Student: The target is the COR domain of cyclic GMP-binding protein C from Dictyostelium discoideum: PSSFFTLEEALIEVKKKRIPPVMMWQEYINLANICNLKDSVQIQRATEFLHNIGSIVYFNDLNSSTVGKMVILDQQWIINCMSSLITSKLLINNCNGIVRQSDLELVWKAPTYPEHLHPALLSIMQAFEICRSLSPSDLVRPEEVNEKEVMGDRNLVPNLLSDNTNIVAQWDDFIDPDTILLNRQYHLPFLPEKFFGKLIIHLMNFTKVESCQKRAVIL

The starting minibinder is: SIELPGGYIVVPFLPADVPSDRVIEELLAQLPPVDGEPTDVIEFMAFVDRDGKVKPRLFFFGNVDDVLAFVRRRLN

Co-folded model of the target and the binder:
Amino acid sequence: PSSFFTLEEALIEVKKKRIPPVMMWQEYINLANICNLKDSVQIQRATEFLHNIGSIVYFNDLNSSTVGKMVILDQQWIINCMSSLITSKLLINNCNGIVRQSDLELVWKAPTYPEHLHPALLSIMQAFEICRSLSPSDLVRPEEVNEKEVMGDRNLVPNLLSDNTNIVAQWDDFIDPDTILLNRQYHLPFLPEKFFGKLIIHLMNFTKVESCQKRAVIL
Amino acid sequence: SIELPGGYIVVPFLPADVPSDRVIEELLAQLPPVDGEPTDVIEFMAFVDRDGKVKPRLFFFGNVDDVLAFVRRRLN
């Protein structure tokens, strides 16, 4: 329909002048109404269409009870957001894979990534499965917490874990003559760069983690 | 019975219904098929007691040479 392309043209014009290149949902709806899209079903279809062709990025079901829906006008902007987080090892002082809310201020800077957007950006990163909110009960040995570090303030970012395997040596401490060692190998011609981190995140949904590093996890 | 020559597993009687064991297989199933010689290995290890209970578990990712060296130290 021609109204979808009218909306796209309007969004392109907004993108040219806006830093950061985002619109909150109500502002987006107001623009769609100007483009003669007033029915909620038509707006939904237009938004899905524009997302599918790459003009915008939106997350229909983000854990967004804490943040209003936003429409991202620039796909590269959100890709750079993710890249900044997963390559932030030198910016965050020896975090050992754990990123606190205050650490995000070092990674995501205004005007491109203003602080008021950090909770929404973090939710998006969690939806991408590159990080996971971390509670004290997710680890066998919770780290020291000061008064300002409350539940949900910490996130595990597996890409920022130590890139060694010295926890594998700790495995020998579990040897018991009344047990049988079972192993399984998954041989792969190519493993995507973020696969093991994604594995760690998913495993935390089922069990506490004794220790983890970039390429090893003990449950 | 269980035998581990070079990291190989043959244990059909172990509790395969532990959800964490299925996680890696579900994630691997999402990958596109890729042709080529295997150069990467994810090693899974677990201790199993006489009742068939599995605890604890290790997943370890490395190149084939690193994983073989690790496994050899455990077998001898």

Tutor: All structures and outcomes here are computed predictions, and real binding may differ.

Student: If the binder carries Y8N, I42H and R57W, does it lose grip on the target?

Tutor: Yes, its predicted grip loosens, so the start remains the running best. Binder Ile42 originally nestles against target Leu188, Leu191 and Phe195, a greasy patch that may suit histidine poorly. But this mutant cannot be placed reliably, and no single swap can be blamed.

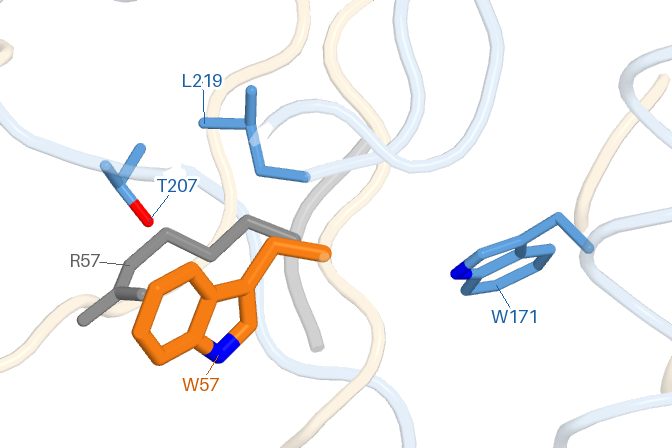
R57W is shown near target Trp171, Thr207 and Leu219, with the old side chain gray, the new one orange and target residues blue. The close-ups each come from a single predicted structure, whose polar contacts are dashed; some don't hold up in repeat predictions, and the text doesn't count them.

Student: What happens to binding with L58V and V71Q?

Tutor: Predicted binding probably deteriorates, so neither stays. Binder position 58 still meets target Trp171, and position 71 remains marginal. The binder's first helix loses contacts with target Tyr186, Phae195 and His202, though the swaps' own contacts don't explain why.

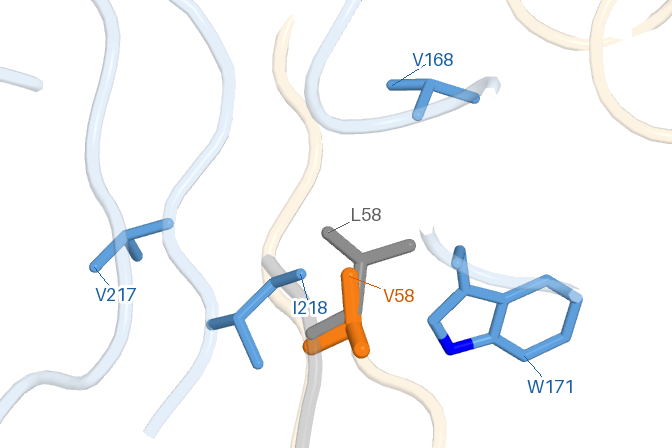
L58V is shown with target Val168, Trp171, Val217 and Ile218.

Student: Consider D40E, V41Y and F44T in the third strand. Do they raise, lower or preserve binding?

Tutor: They roughly preserve it in the prediction, and aren't kept. Binder positions 40 and 44 retain backbone hydrogen bonds to target Leu188 and Arg184, while 41 still touches target His187. Backbone pairing may make this stretch tolerant.

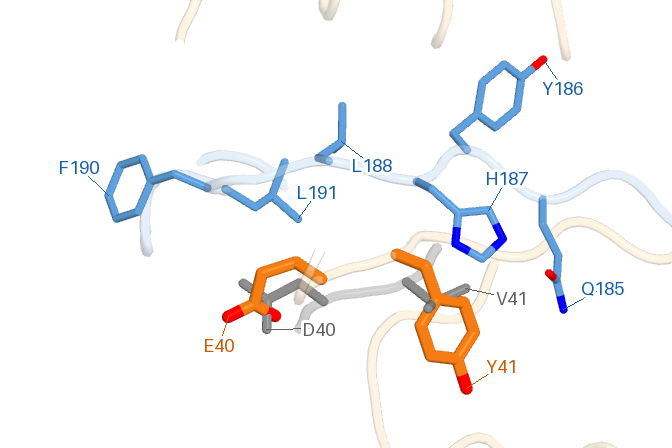
D40E and V41Y are shown with target His187, Leu188, Phe190 and Leu191.

Student: Would L4T, I24W, L28I and V41Y make it bind any differently from the running best?

Tutor: Yes, far more weakly by prediction, so they are dropped. In the first helix, binder Ile24 and Leu28 originally share target Tyr186 and Phae195. Bulky tryptophan may crowd that surface, but there is no dependable mutant structure to confirm it.

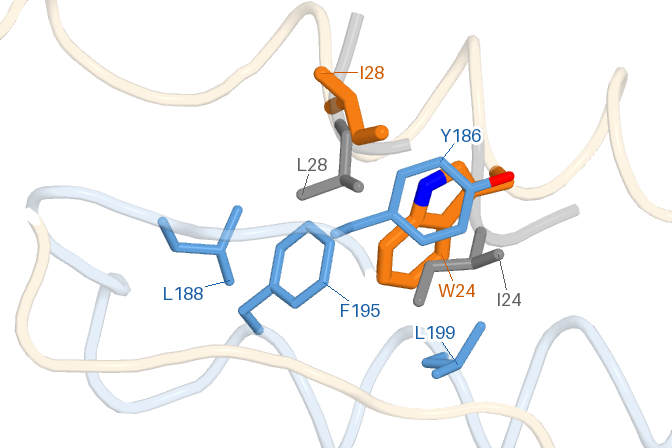
I24W and L28I are shown with target Tyr186, Leu188, Phe195 and Leu199.

Student: Would a mutant with G7S, I24A, L28M and V41Q lose grip?

Tutor: Yes, its modelled grip loosens greatly, and the start stands. Its placement is uncertain too. Binder positions 24 and 28 have again changed together, which suggests, without isolating either, that this helix face needs closely fitting hydrophobic side chains.

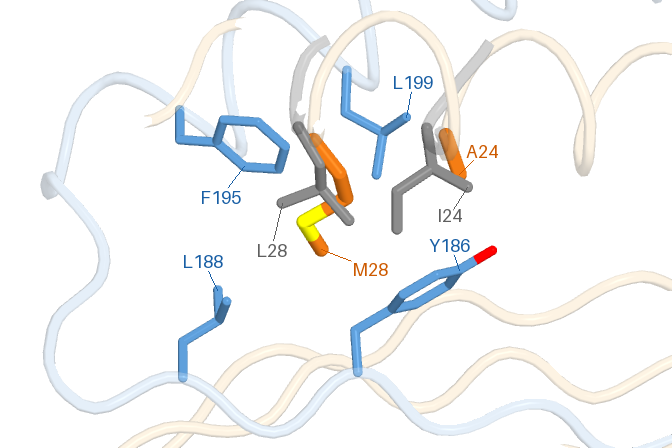
L28M and I24A are shown with target Tyr186, Leu188, Phe195 and Leu199.

Student: What happens when the binder carries V11D, F47Q, F59I and F70E?

Tutor: Computed binding probably deteriorates, so the set is left behind. Binder Gln47 gains hydrogen bonds around target Thr179. However, binder Ile59 misses target Leu199, Leu203 and Leu219, which phenylalanine reaches, and binder Glu70 only grazes target Val168. Lost hydrophobic contact may outweigh the new bonds.

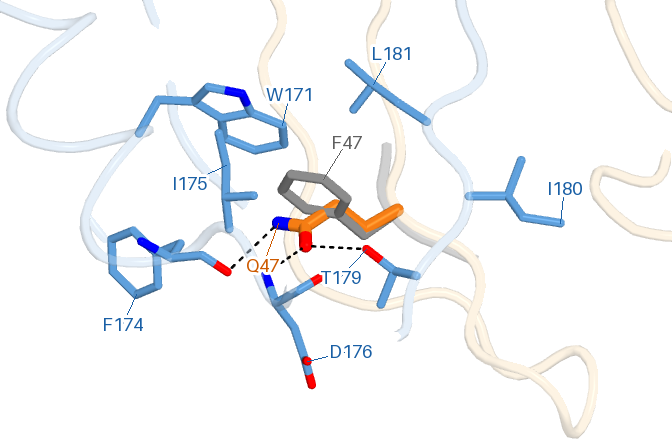
F47Q is shown with target Trp171, Phe174, Ile175, Asp176 and Thr179.

Student: Take I9W, L28Y and V48K. Is binding raised, lowered or preserved?

Tutor: It is predicted to be about preserved, and nothing carries forward. Binder Tyr28 trades target Tyr186 for Leu191 while keeping Leu188 and Phae195, so a ring seems acceptable here. Binder Trp9 and Lys48 both leave target Leu182, but new backbone bonds from the binder's second strand may compensate.

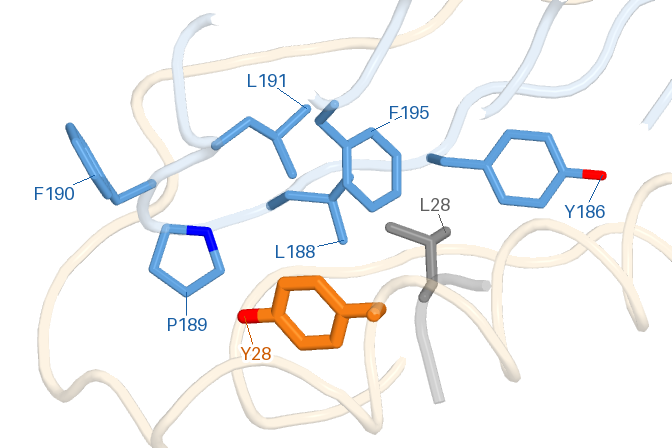
L28Y is shown with target Tyr186, Leu188, Leu191 and Phae195.

Student: Would D21V, F44A and F59I leave it binding any differently?

Tutor: Yes, it is expected to bind far more strongly, and becomes the running best. Binder Val21 rests against target Arg184, where aspartate has no steady contact. Binder Ala44 and Ile59 make less side-chain contact but keep their backbone bonds, and the second strand now pairs with target Gln185 and His187. Smaller side chains may let the strands settle together, though the credit belongs to the set.

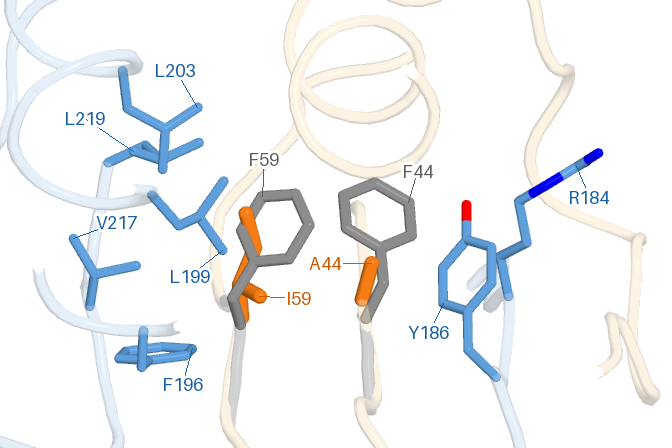
F59I and F44A are shown with target Arg184, Phe196, Leu203 and Val217.

Student: If Y8R and F61A are added, does it lose grip?

Tutor: No, its predicted grip tightens slightly, making this the running best. Binder positions 8 and 61 keep their backbone bonds to target His187 and Arg215. Alanine still touches target Phe196 but gives up the ring's contacts with Leu191 and Arg215. The contacts don't clearly explain the gain.

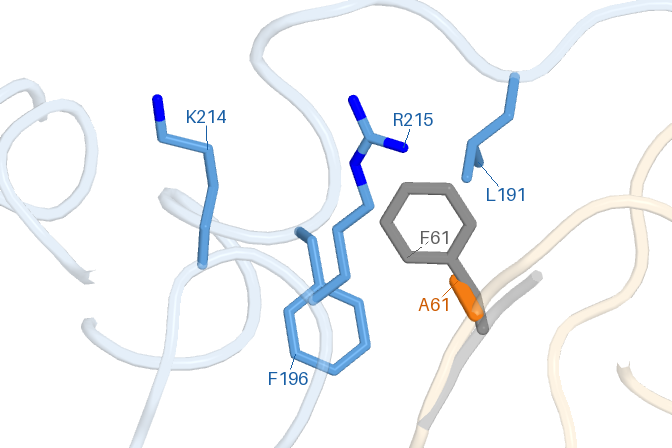
F61A is shown with target Leu191, Phe196 and Arg215.

Student: How does binding respond to R8H, P56D and L68Q?

Tutor: It probably stays level in the prediction, so the running best holds. Binder His8 makes the same backbone bond to target His187 as arginine and tyrosine. Binder Gln68 gains a hydrogen bond to target Gln185 while binder Val11 loses one, perhaps an even trade.

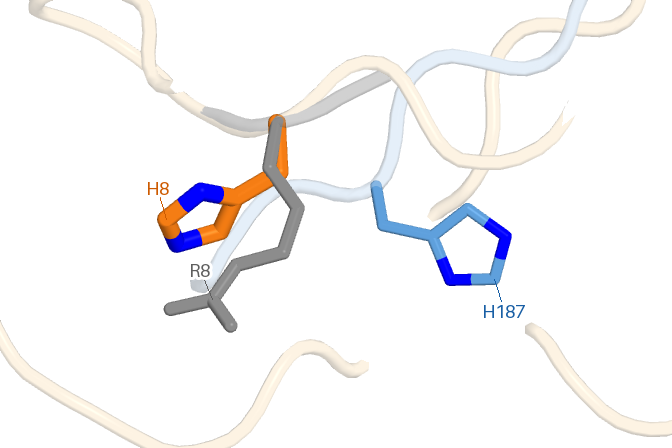
R8H is shown beside target His187.

Student: Consider G7V, D40T, L58I and F60T. Do they raise, lower or preserve binding?

Tutor: They essentially preserve modelled binding, and aren't adopted. Binder Thr40 keeps the backbone bond to target Leu188 but loses aspartate's hydrogen bond to target Leu191. In the binder's fourth strand, Ile58 adds target Ile218 while Thr60 loses target Val168, so gains and losses may cancel.

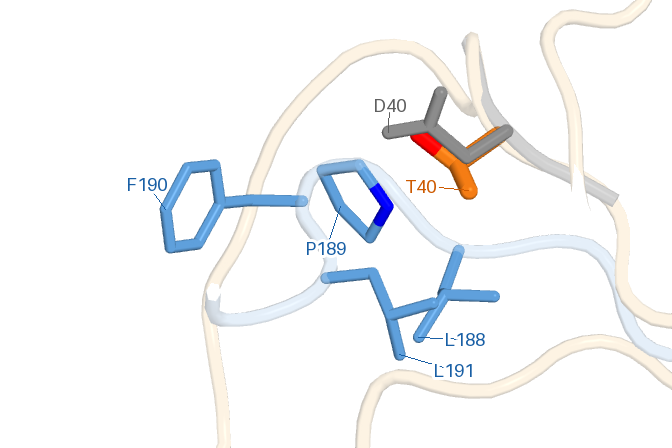
D40T is shown with target Leu188, Pro189, Phe190 and Leu191.

Student: Would a mutant with L14Y, L27F, V34I and A61D bind differently from the running best?

Tutor: Yes, it is predicted to bind far more weakly, and is set aside. Binder Phe27 keeps leucine's partners, Ile34 adds target Phe190, and Tyr14 loses target Leu182. Binder Asp61 forms a salt bridge with target Arg215 but leaves target Phe196, which both phenylalanine and alanine touch. A charge beside that hydrophobic patch may be costly, though the other swaps could contribute.

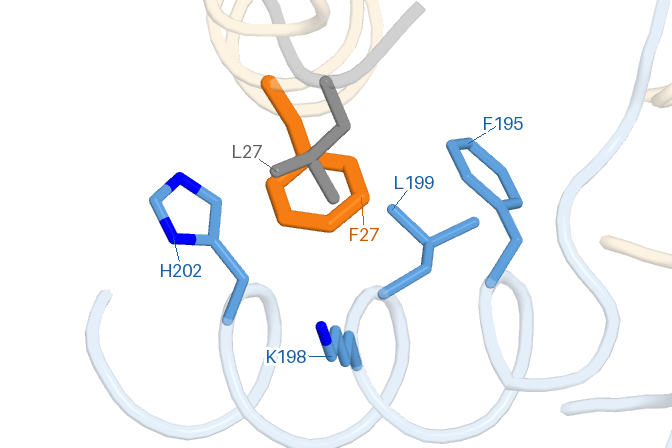
L27F is shown with target Phe195, Lys198, Leu199 and His202.

Student: With I42F and F70R, would the binder lose grip?

Tutor: Yes, its computed grip loosens, so neither is kept. Binder Phe42 leaves target Leu188 and Leu191 for Phe196 and Leu199, suggesting the ring fits isoleucine's niche poorly. Binder Arg70, in the second helix, gains a salt bridge to target Asp172, but the pair still fares worse.

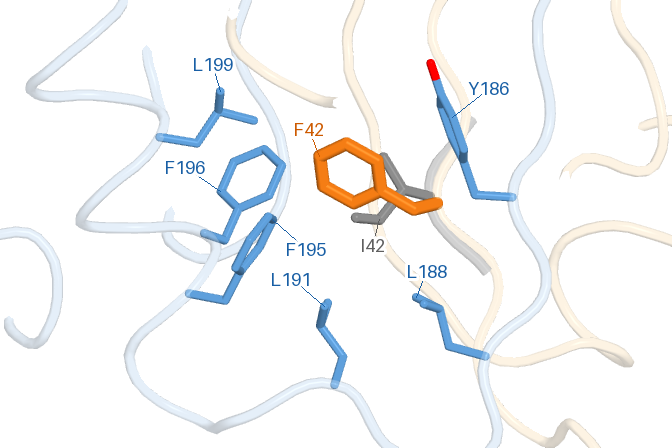
I42F is shown with target Leu188, Leu191, Phe195, Phe196 and Leu199.

Student: What happens to binding with V11D, F13N, E43A and F47Q?

Tutor: Predicted binding improves slightly, and all are kept. Binder Gln47 hydrogen-bonds to target Thr179 and the Asp176 backbone, where phenylalanine only leans on Thr179. Binder Asn13 adds a bond to the backbone of target Asn183. These amides may offset the hydrogen bonds lost at binder positions 11 and 43. V11D and F47Q also appear in an earlier, probably weaker mutant, so context seems to matter.

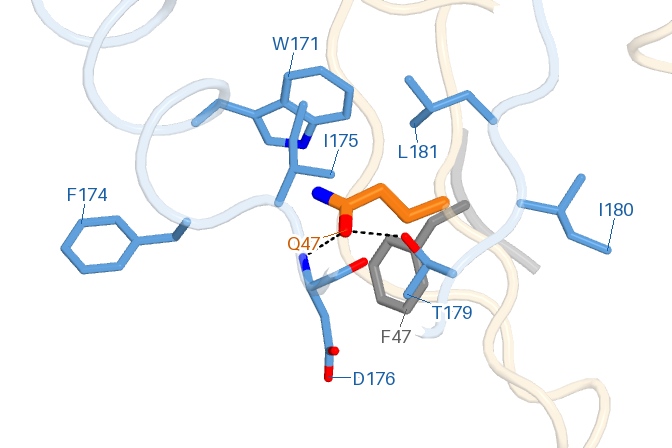
F47Q is shown with target Ile175, Asp176 and Thr179.

Student: Which design ranks best overall?

Tutor: That one, predicted to bind far better than the start. It carries Y8R, V11D, F13N, D21V, E43A, F44A, F47Q, F59I and F61A: SIELPGGRIVDPNLPADVPSVRVIEELLAQLPPVDGEPTDVIAAMAQVDRDGKVKPRLIFAGNVDDVLAFVRRRLN

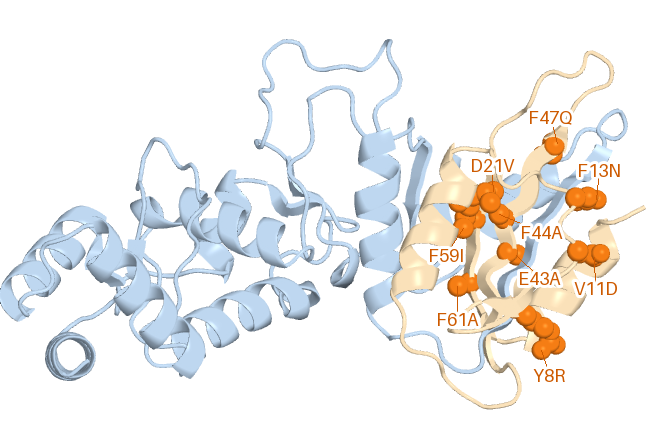
The final complex is shown with the target pale blue, the binder pale orange and side chains that differ from the start as orange spheres.

Student: What does this target want from a binder?

Tutor: The predictions favor backbone pairing with the target's strands, from Ile180 to Leu188 and from Arg215 to Leu219. Along the binder's strands, modest side chains suffice, with alanine at 44 and 61 and isoleucine at 59, while 8 and 40 accept several kinds.

They also favor aliphatic binder residues, Ile24, Leu27, Leu28 and Ile42, against the hydrophobic surface around target Phe195, although tyrosine is tolerated at 28. The best design adds valine at 21 beside target Arg184, and amides at 13 and 47 within reach of the target's backbone.

They lean against much larger or smaller residues at binder position 24, rings at 42 and a negative charge at 61, and a new salt bridge is no guarantee of improvement. Since every mutant combines swaps, each of these preferences is an inference.